# Mutating an antibody Fv against ribosomal protein eL31

The target was large ribosomal subunit protein eL31 from Pyrobaculum calidifontis.

Target sequence: MSEEKKVVLTREYVINLRRTREVSRTKRAKYAVGLIRRFVARHLKVEPKAVKLGQALNEALWARSIEKPPRRVHVVVEKLDDGTVRVELKQ

Starting Fv, numbered sequentially along each chain: VH: QITLKESGPTLVKPTQTLTLTCTFSGFSSSSSSKAMSWIRQPPGKALEWLASINQNGFTLNNPSLKSRLTVTKDTSKNQVVLTMTNMDPVDTATYYCARALRKSLFSQTWEVWGQGTLVTVSS VL: DIQMTQSPSSLSTSVGDRVTITCRASQGISKYLAWYQQKPGKAPKLLIYAANKLLSGVASRFSGSGSGTDFTFTISSLQPEDVATYFCQQSLRRPFTFGQGTKLEIK

Co-folded model of the target and the binder:
């Protein structure tokens, strides 16, 4: 268990990822991660390094090169009492 | 000591929508913050997590069933409600309401379970 | 999805015997592993969480160990009331998944 961190805040966001189409396919997933991290950090007033993306969300962003990332992603976000933030694909 | 009880129809026809209600009692203030979940068990098969809802009404669903599931919470009635659309005979199972050990939706283990209700989907 | 595989699928042994059940995750799950007991016609009962932490009120003959992908559940001395099916469950990430169970019987 590592000691339970308390969830102090839960939020949902729909994050626009259309700008990933402005970069090359090999860079789109990294760019999308950055967009999501910066968006969440701004809205929750944390440093971007504190934002941890869940595996389902990462897998959706790192699709094969012939598949484009989605235009939008719907996420659930939990802010913990230690200041870290977890982001997961809601679907 | 919290207790959970599932209620709803025991027989539905294919394509119908199932609505199940979980009513909880024996409530304490520290317990109200923990996530609530729906979990089902087809006869003779493994348990399958369906969906969870936290104290604030945010939800996560099993991706394999995503558009079919809605979970809502009515705090004034101590109720959590599951709605599952387009039922099929493969959805025949015992449906459980359960309370998670933790508040988080992202990591769940279930410490308190209802008795379960068998739902049969048949013509 | 993280698949959970239990072994054995069934086990028949004597009162007083040591019982060992194993659970394997298809991916590393650290210690995010729980064990449940389920008697016929009843809901599951949580026994162990975080791989090795006994829930309050659960008998001390039950224990768990392991980390990563390989986990073990032990009953140190089988009692008649321990006849049940036992399940592991990964709690690391959705969809939260369960093993298919191990049916424990007394000879």

All structures and binding effects described here came from a structure prediction model, not from experiments.

## The CDR-H3 and CDR-L3 loops

Round 1 tried VH Phe106→Ile, and the result was a large predicted loss. In CDR-H3, the phenylalanine had rested against target Val76, Glu78, Arg86 and Glu88, all on strands. With isoleucine, the model could not place the Fv reliably. Charged side chains have greasy stems that a ring can cover, and the starting loop may have depended on that coverage. The starting Fv remained the working design.

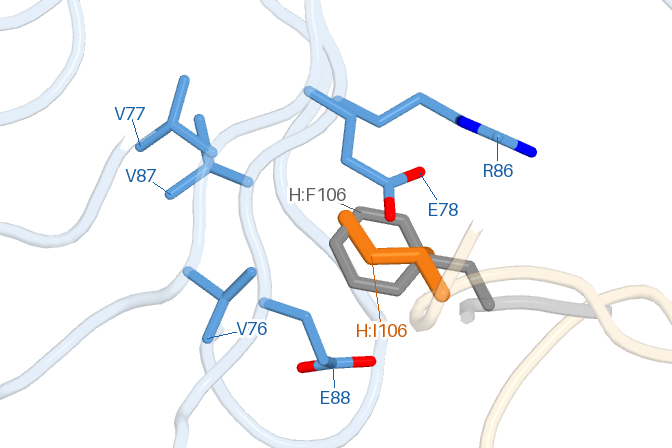
VH Phe106→Ile beside target Val76, Glu78, Arg86 and Glu88, with the old side chain gray, the new one orange and target residues blue. Only one of the repeated predictions is pictured each time, with dashes for its possible hydrogen bonds; the text follows the consensus of the predictions, so the two can differ.

In round 2, VL Arg94→Ala badly underperformed in silico and was dropped. This CDR-L3 arginine had hydrogen-bonded to the backbone of target Leu89. The mutant gave no trustworthy complex, so it was unclear whether the missing bond or a change in the loop's shape was responsible.

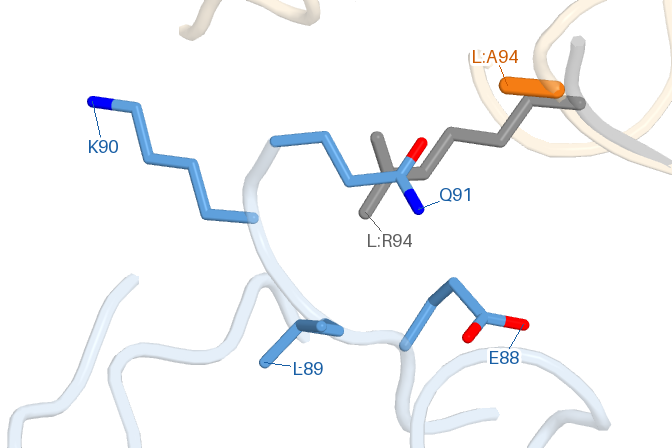
VL Arg94→Ala near target Glu88, Leu89, Lys90 and Gln91.

Round 3 combined VH Asn54→Thr + VL Arg93→Ser, leaving the Fv far less likely to bind, by the model. VH Asn54 in CDR-H2 had hydrogen-bonded to target Thr10, while VL Arg93 had both lain against target Gln55 and bonded to it. The short hydroxyl side chains may have lacked the reach, but the docking became too uncertain to tell. Neither mutation could be blamed alone, and neither was kept.

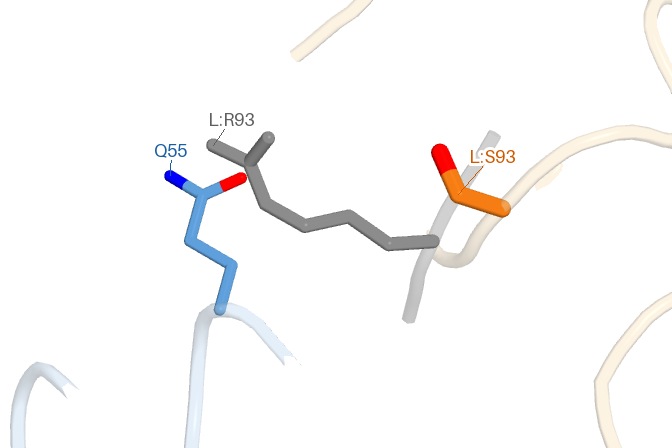
VL Arg93→Ser beside target Gln55.

## CDR-H2 and the neighbouring loops

VH Phe58→Glu + VH Thr59→Trp + VL Tyr32→Gln, in round 4, performed about level with the working design in silico. VH Phe58 had spanned target Thr10, Arg11 and Glu12, whereas glutamate reached only Thr10. Tryptophan gave up the hydrogen bonding of VH Thr59 to target Lys90, and VL Gln32 lost a faint touch on target Ser2.

Elsewhere, VH Asn54 released target Thr10, but VH Leu60 settled against target Lys90 and VH Arg102 formed a salt bridge with target Glu4. These shifts may have cancelled out. The working design did not change.

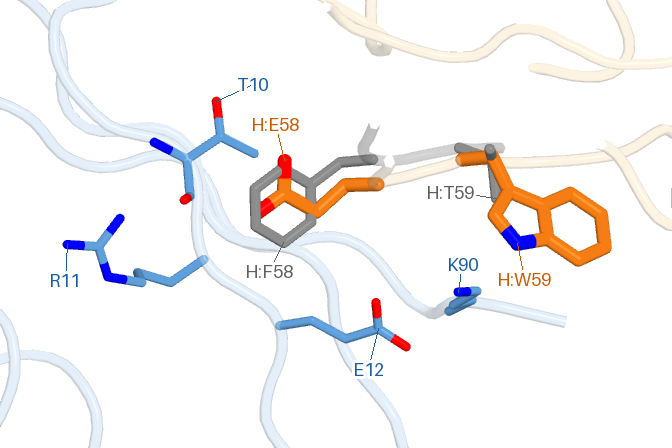
VH Phe58→Glu + VH Thr59→Trp with target Thr10, Arg11, Glu12 and Lys90.

Round 5, VH Phe106→Glu + VL Lys53→Ser + VL Arg94→Ala, produced a large predicted loss and was discarded. No dependable binding mode emerged. VL Lys53 had only grazed target Met1, but the alanine had already been costly alone. Glutamate at VH 106 also put a negative charge where the ring had met target Glu78 and Glu88, which plausibly added repulsion.

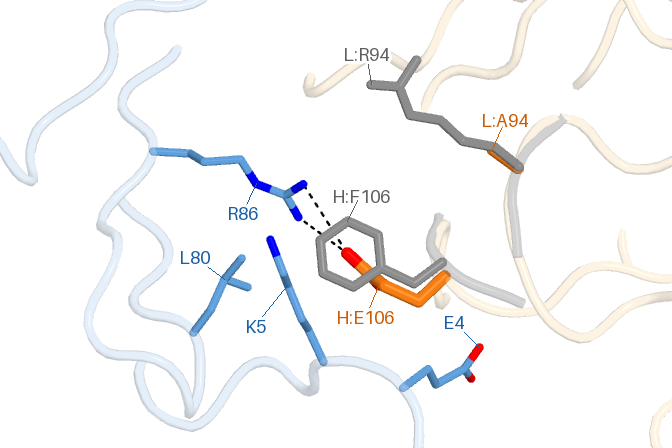
VH Phe106→Glu + VL Arg94→Ala, with the old binder overlaid on the new pose, near target Glu4, Lys5, Leu80 and Arg86.

Round 6 brought VH Phe58→Ile + VL Arg94→Pro, which outperformed the starting Fv in silico and became the working design. Isoleucine stayed on target Thr10 and Arg11 and exchanged Glu12 for Val76, a natural partner for a branched hydrocarbon. VH Leu60 again met target Lys90 as VH Asn54 let go of target Thr10.

Proline lost the bond to target Leu89 and merely brushed Gln91, so that bond was dispensable here. Its ring may have braced CDR-L3 as alanine could not, although the gain belonged to the pair.

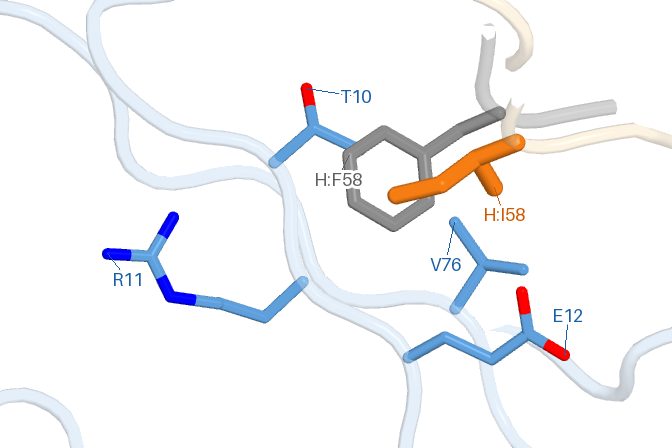
VH Phe58→Ile among target Thr10, Arg11, Glu12 and Val76.

With VH Ile58→Asn + VL Tyr32→His + VL Arg93→Leu in round 7, binding became much less likely, by the model. Asparagine hydrogen-bonded to target Glu12 but left Arg11 and Val76. Leucine could not reproduce the arginine's bond to target Gln55, and histidine found no lasting partner. The backbone of VH Thr59 switched from target Lys90 to Glu12, and VH Leu60 moved to target Glu88, suggesting that CDR-H2 had slipped. The set was rejected.

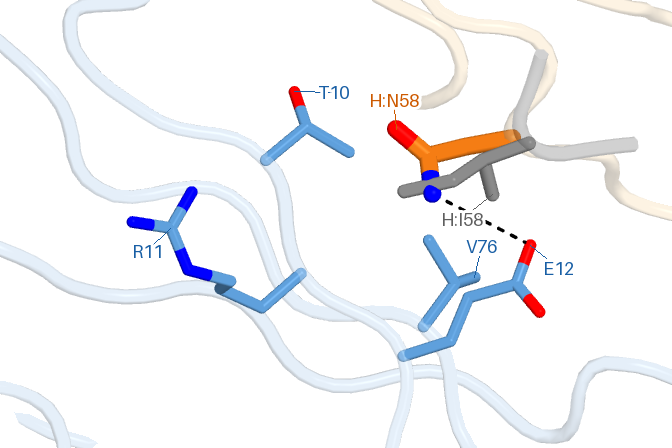
VH Ile58→Asn with target Thr10, Arg11, Glu12 and Val76.

Round 8 tested VL Pro95→Gln, with essentially no predicted change. Neither residue engaged the target steadily, which probably explained the tolerance. VH Arg102 picked up target Glu3, while VH Ser104 lost its bond to target Arg86. The proline stayed.

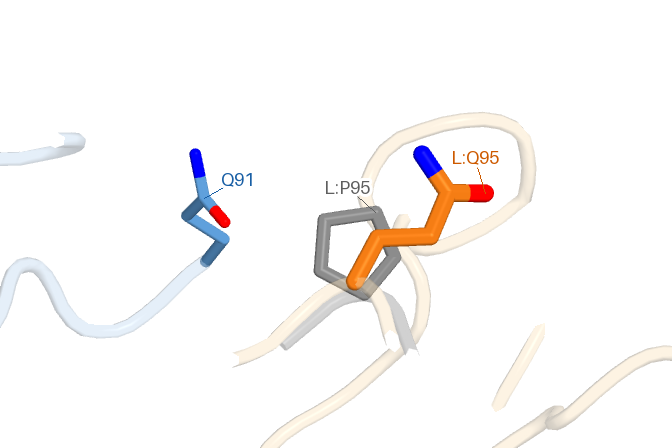
VL Pro95→Gln near target Gln91.

In round 9, VH Ile58→Lys + VH Phe106→His + VL Pro94→Tyr underperformed heavily in silico and was set aside. The model found no convincing placement. Isoleucine and phenylalanine had both covered target Val76, so more polar replacements may have suited that patch poorly, particularly a lysine near target Arg11. The tyrosine's contribution could not be separated.

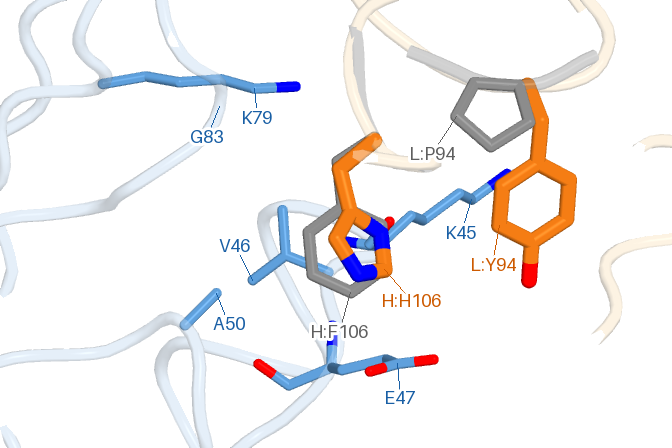
VH Phe106→His + VL Pro94→Tyr, with the old binder overlaid on the new pose, near target Lys45, Val46, Glu47 and Lys79.

Round 10 made only VH Ile58→His, for a predicted loss. Histidine hydrogen-bonded to target Glu12 and the Thr10 backbone, and VH Asn54 regained its bond to target Thr10. However, VH 58 no longer reached target Val76, and VH Leu60 came off target Lys90. Exposed hydrogen bonds compete with water, and these apparently did not repay the lost packing. Isoleucine was retained.

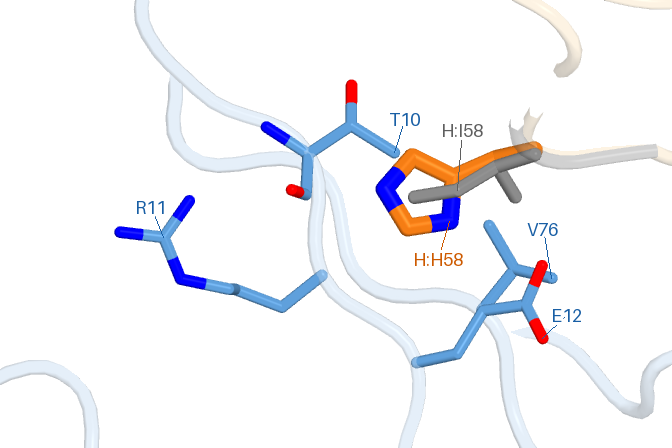
VH Ile58→His beside target Thr10, Arg11, Glu12 and Val76.

## Along CDR-H3

Round 11 introduced VH Thr59→Ser + VH Phe106→Ile + VH Ser107→Arg, a predicted gain that became the working design. Serine preserved the backbone bond to target Lys90. Isoleucine lay against target Glu78, Arg86 and Glu88 and, though it left Val76 and Val77, bonded to Glu78 through its own backbone. VH Ser107 had lacked a steady partner, whereas arginine leaned on target Arg86 despite their like charges.

Arginines can stack, especially with acidic residues nearby, and this may have supported the loop. Since the same isoleucine had been very costly in round 1, its effect evidently depended on the surrounding sequence.

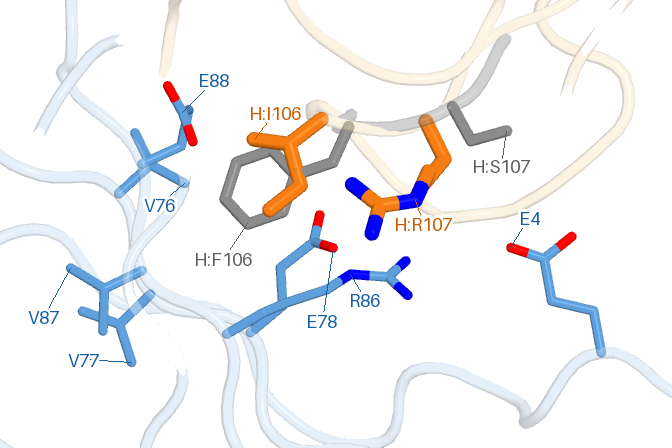
VH Phe106→Ile + VH Ser107→Arg with target Val76, Glu78, Arg86 and Glu88.

VH Ser104→Val, in round 12, made the Fv far less likely to bind, by the model, and was not kept. Serine had hydrogen-bonded to target Glu78 and Arg86, a good match for a small hydroxyl that can both donate and accept. Valine is bulkier and its side chain can do neither, which may be why no reliable complex was predicted.

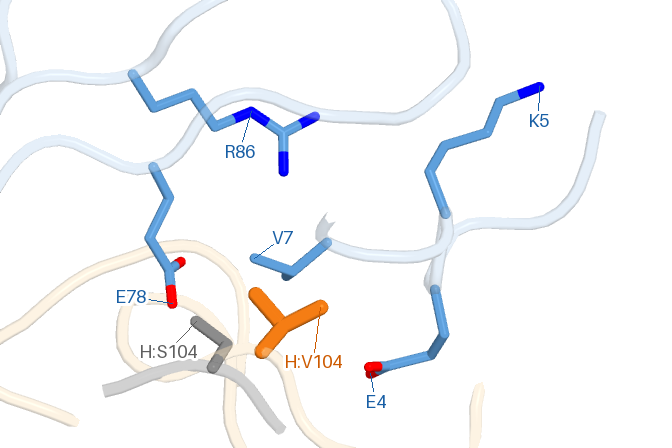
VH Ser104→Val near target Val7, Glu78 and Arg86.

Round 13 paired VH Lys103→Asn + VL Ser91→Ala and roughly tied with the working design in silico. Lysine had rested on target Val7, and asparagine bonded to that residue's backbone instead, seemingly an even trade. VL 91 had no steady contact in either form, although VL Lys31 and Lys53 picked up target Ser2. The pair was not adopted.

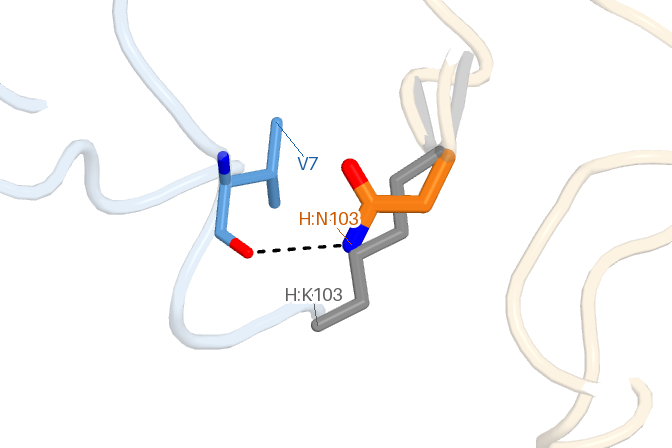
VH Lys103→Asn beside target Val7.

In round 14, VH Lys103→Asn + VL Leu55→Gln gave neither a predicted gain nor a loss. The asparagine again bonded to the target Val7 backbone, and VL 55 stayed out of steady contact. VH Leu60 traded target Val76 for Gln91, among other small shifts. The working design stood.

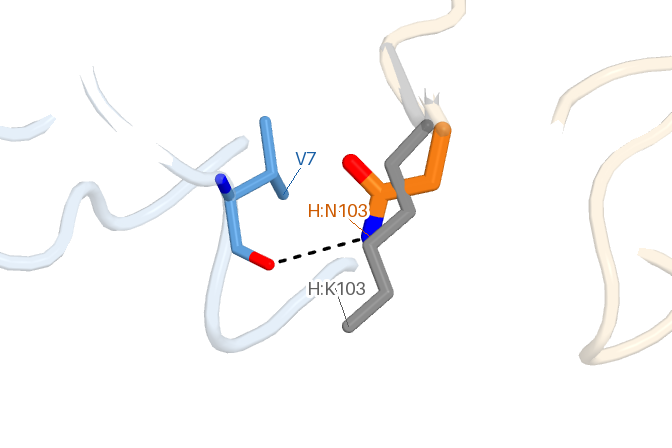
VH Lys103→Asn and target Val7 in the round 14 variant.

## Around the target's C-terminal stretch

Round 15 tried VH Leu60→Tyr + VH Lys103→Val + VH Arg107→Tyr, which underperformed by a wide margin in silico and was dropped. VH Tyr60 kept the leucine's contacts with target Val76 and Lys90, added Glu88 and Leu89, and bonded to the Leu89 backbone. VH Val103 still touched target Val7, and VH Tyr107 still lay on target Arg86. The contacts did not explain the loss.

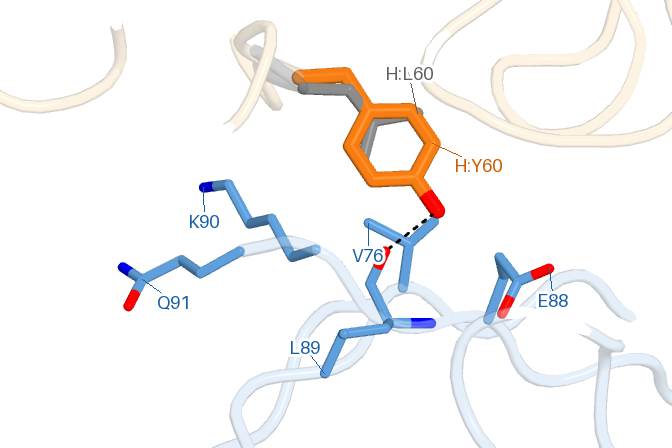
VH Leu60→Tyr among target Val76, Glu88, Leu89 and Lys90.

For round 16, VH Gly57→Asp + VH Leu60→Phe + VH Lys103→Asn gave a slight predicted loss and was not carried forward. Phenylalanine met target Val76 and Lys90 as leucine had, aspartate found no steady partner, and asparagine repeated its bond to target Val7. VH Ile106 lost contact with target Arg86. Because the asparagine had been tolerated before, the larger ring or the loss of a flexible glycine seemed the likelier cause.

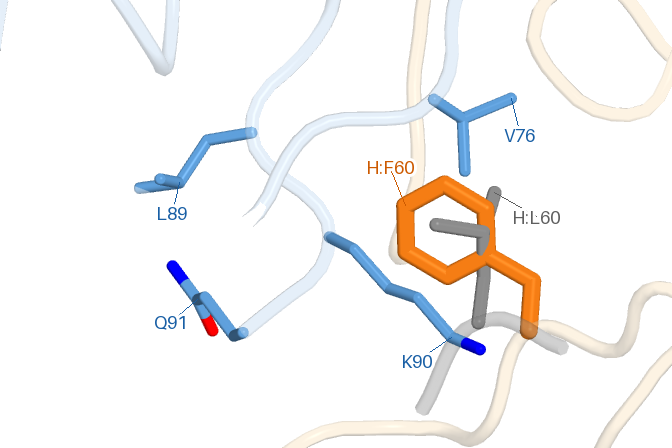
VH Leu60→Phe with target Val76, Leu89, Lys90 and Gln91.

Round 17 made the single mutation VL Arg93→Thr, and the Fv became more likely to bind, by the model. By then the arginine had only been resting against target Gln55, without its original hydrogen bond. Threonine kept that contact with the helix and added a hydrogen bond to target Glu88, probably benefiting from having both a methyl and a hydroxyl group. It joined the working design.

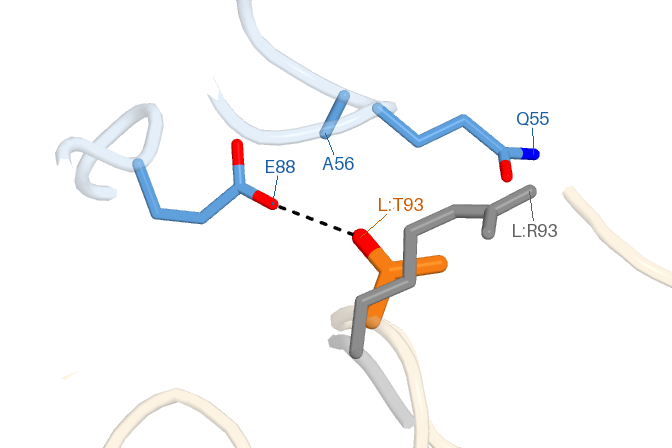
VL Arg93→Thr near target Gln55, Ala56 and Glu88.

## The interface as a whole

The round 17 design was the best overall and far outperformed the start in silico. It carried VH Phe58→Ile + VH Thr59→Ser + VH Phe106→Ile + VH Ser107→Arg + VL Arg93→Thr + VL Arg94→Pro, and its interface was predicted with confidence.

Final sequences: VH: QITLKESGPTLVKPTQTLTLTCTFSGFSSSSSSKAMSWIRQPPGKALEWLASINQNGISLNNPSLKSRLTVTKDTSKNQVVLTMTNMDPVDTATYYCARALRKSLIRQTWEVWGQGTLVTVSS VL: DIQMTQSPSSLSTSVGDRVTITCRASQGISKYLAWYQQKPGKAPKLLIYAANKLLSGVASRFSGSGSGTDFTFTISSLQPEDVATYFCQQSLTPPFTFGQGTKLEIK

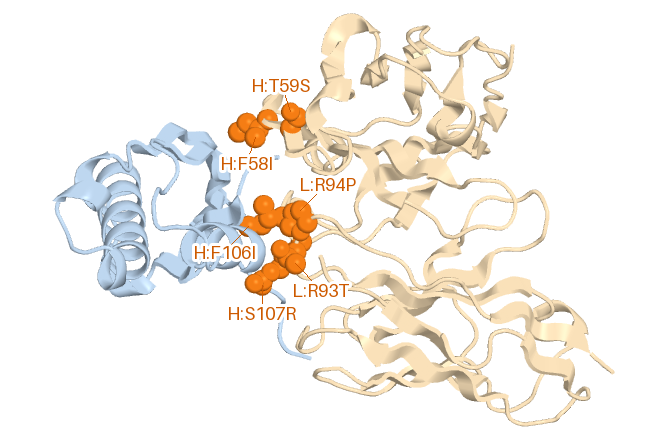
The whole final complex, with the target pale blue, the binder pale orange and side chains that differ from the start as orange spheres.

The predictions favored a binder that covered the target's strands with CDR-H3 and CDR-H2. In CDR-H3, that meant a small hydroxyl at VH 104 for target Glu78 and Arg86, backbone bonding to Glu78, and a hydrophobic residue at VH 106. Isoleucine served there in a design that also had VH Ser59 and Arg107, but not alone in the starting Fv. In CDR-H2, they favored aliphatic side chains at VH 58 and 60, around target Thr10, Val76 and Lys90, with the VH 59 backbone holding target Lys90. In CDR-L3, they favored threonine at VL 93, between target Gln55 and Glu88, and proline at VL 94, which was only tested alongside VH Ile58.

The clearest things to avoid, by the model, were valine at VH 104, histidine at VH 58 and alanine at VL 94. Polar residues at VH 106 and aromatic rings at VH 60 were also disfavored, though only tried in combinations. Extra hydrogen bonds did not guarantee a predicted gain, especially when they displaced nonpolar packing.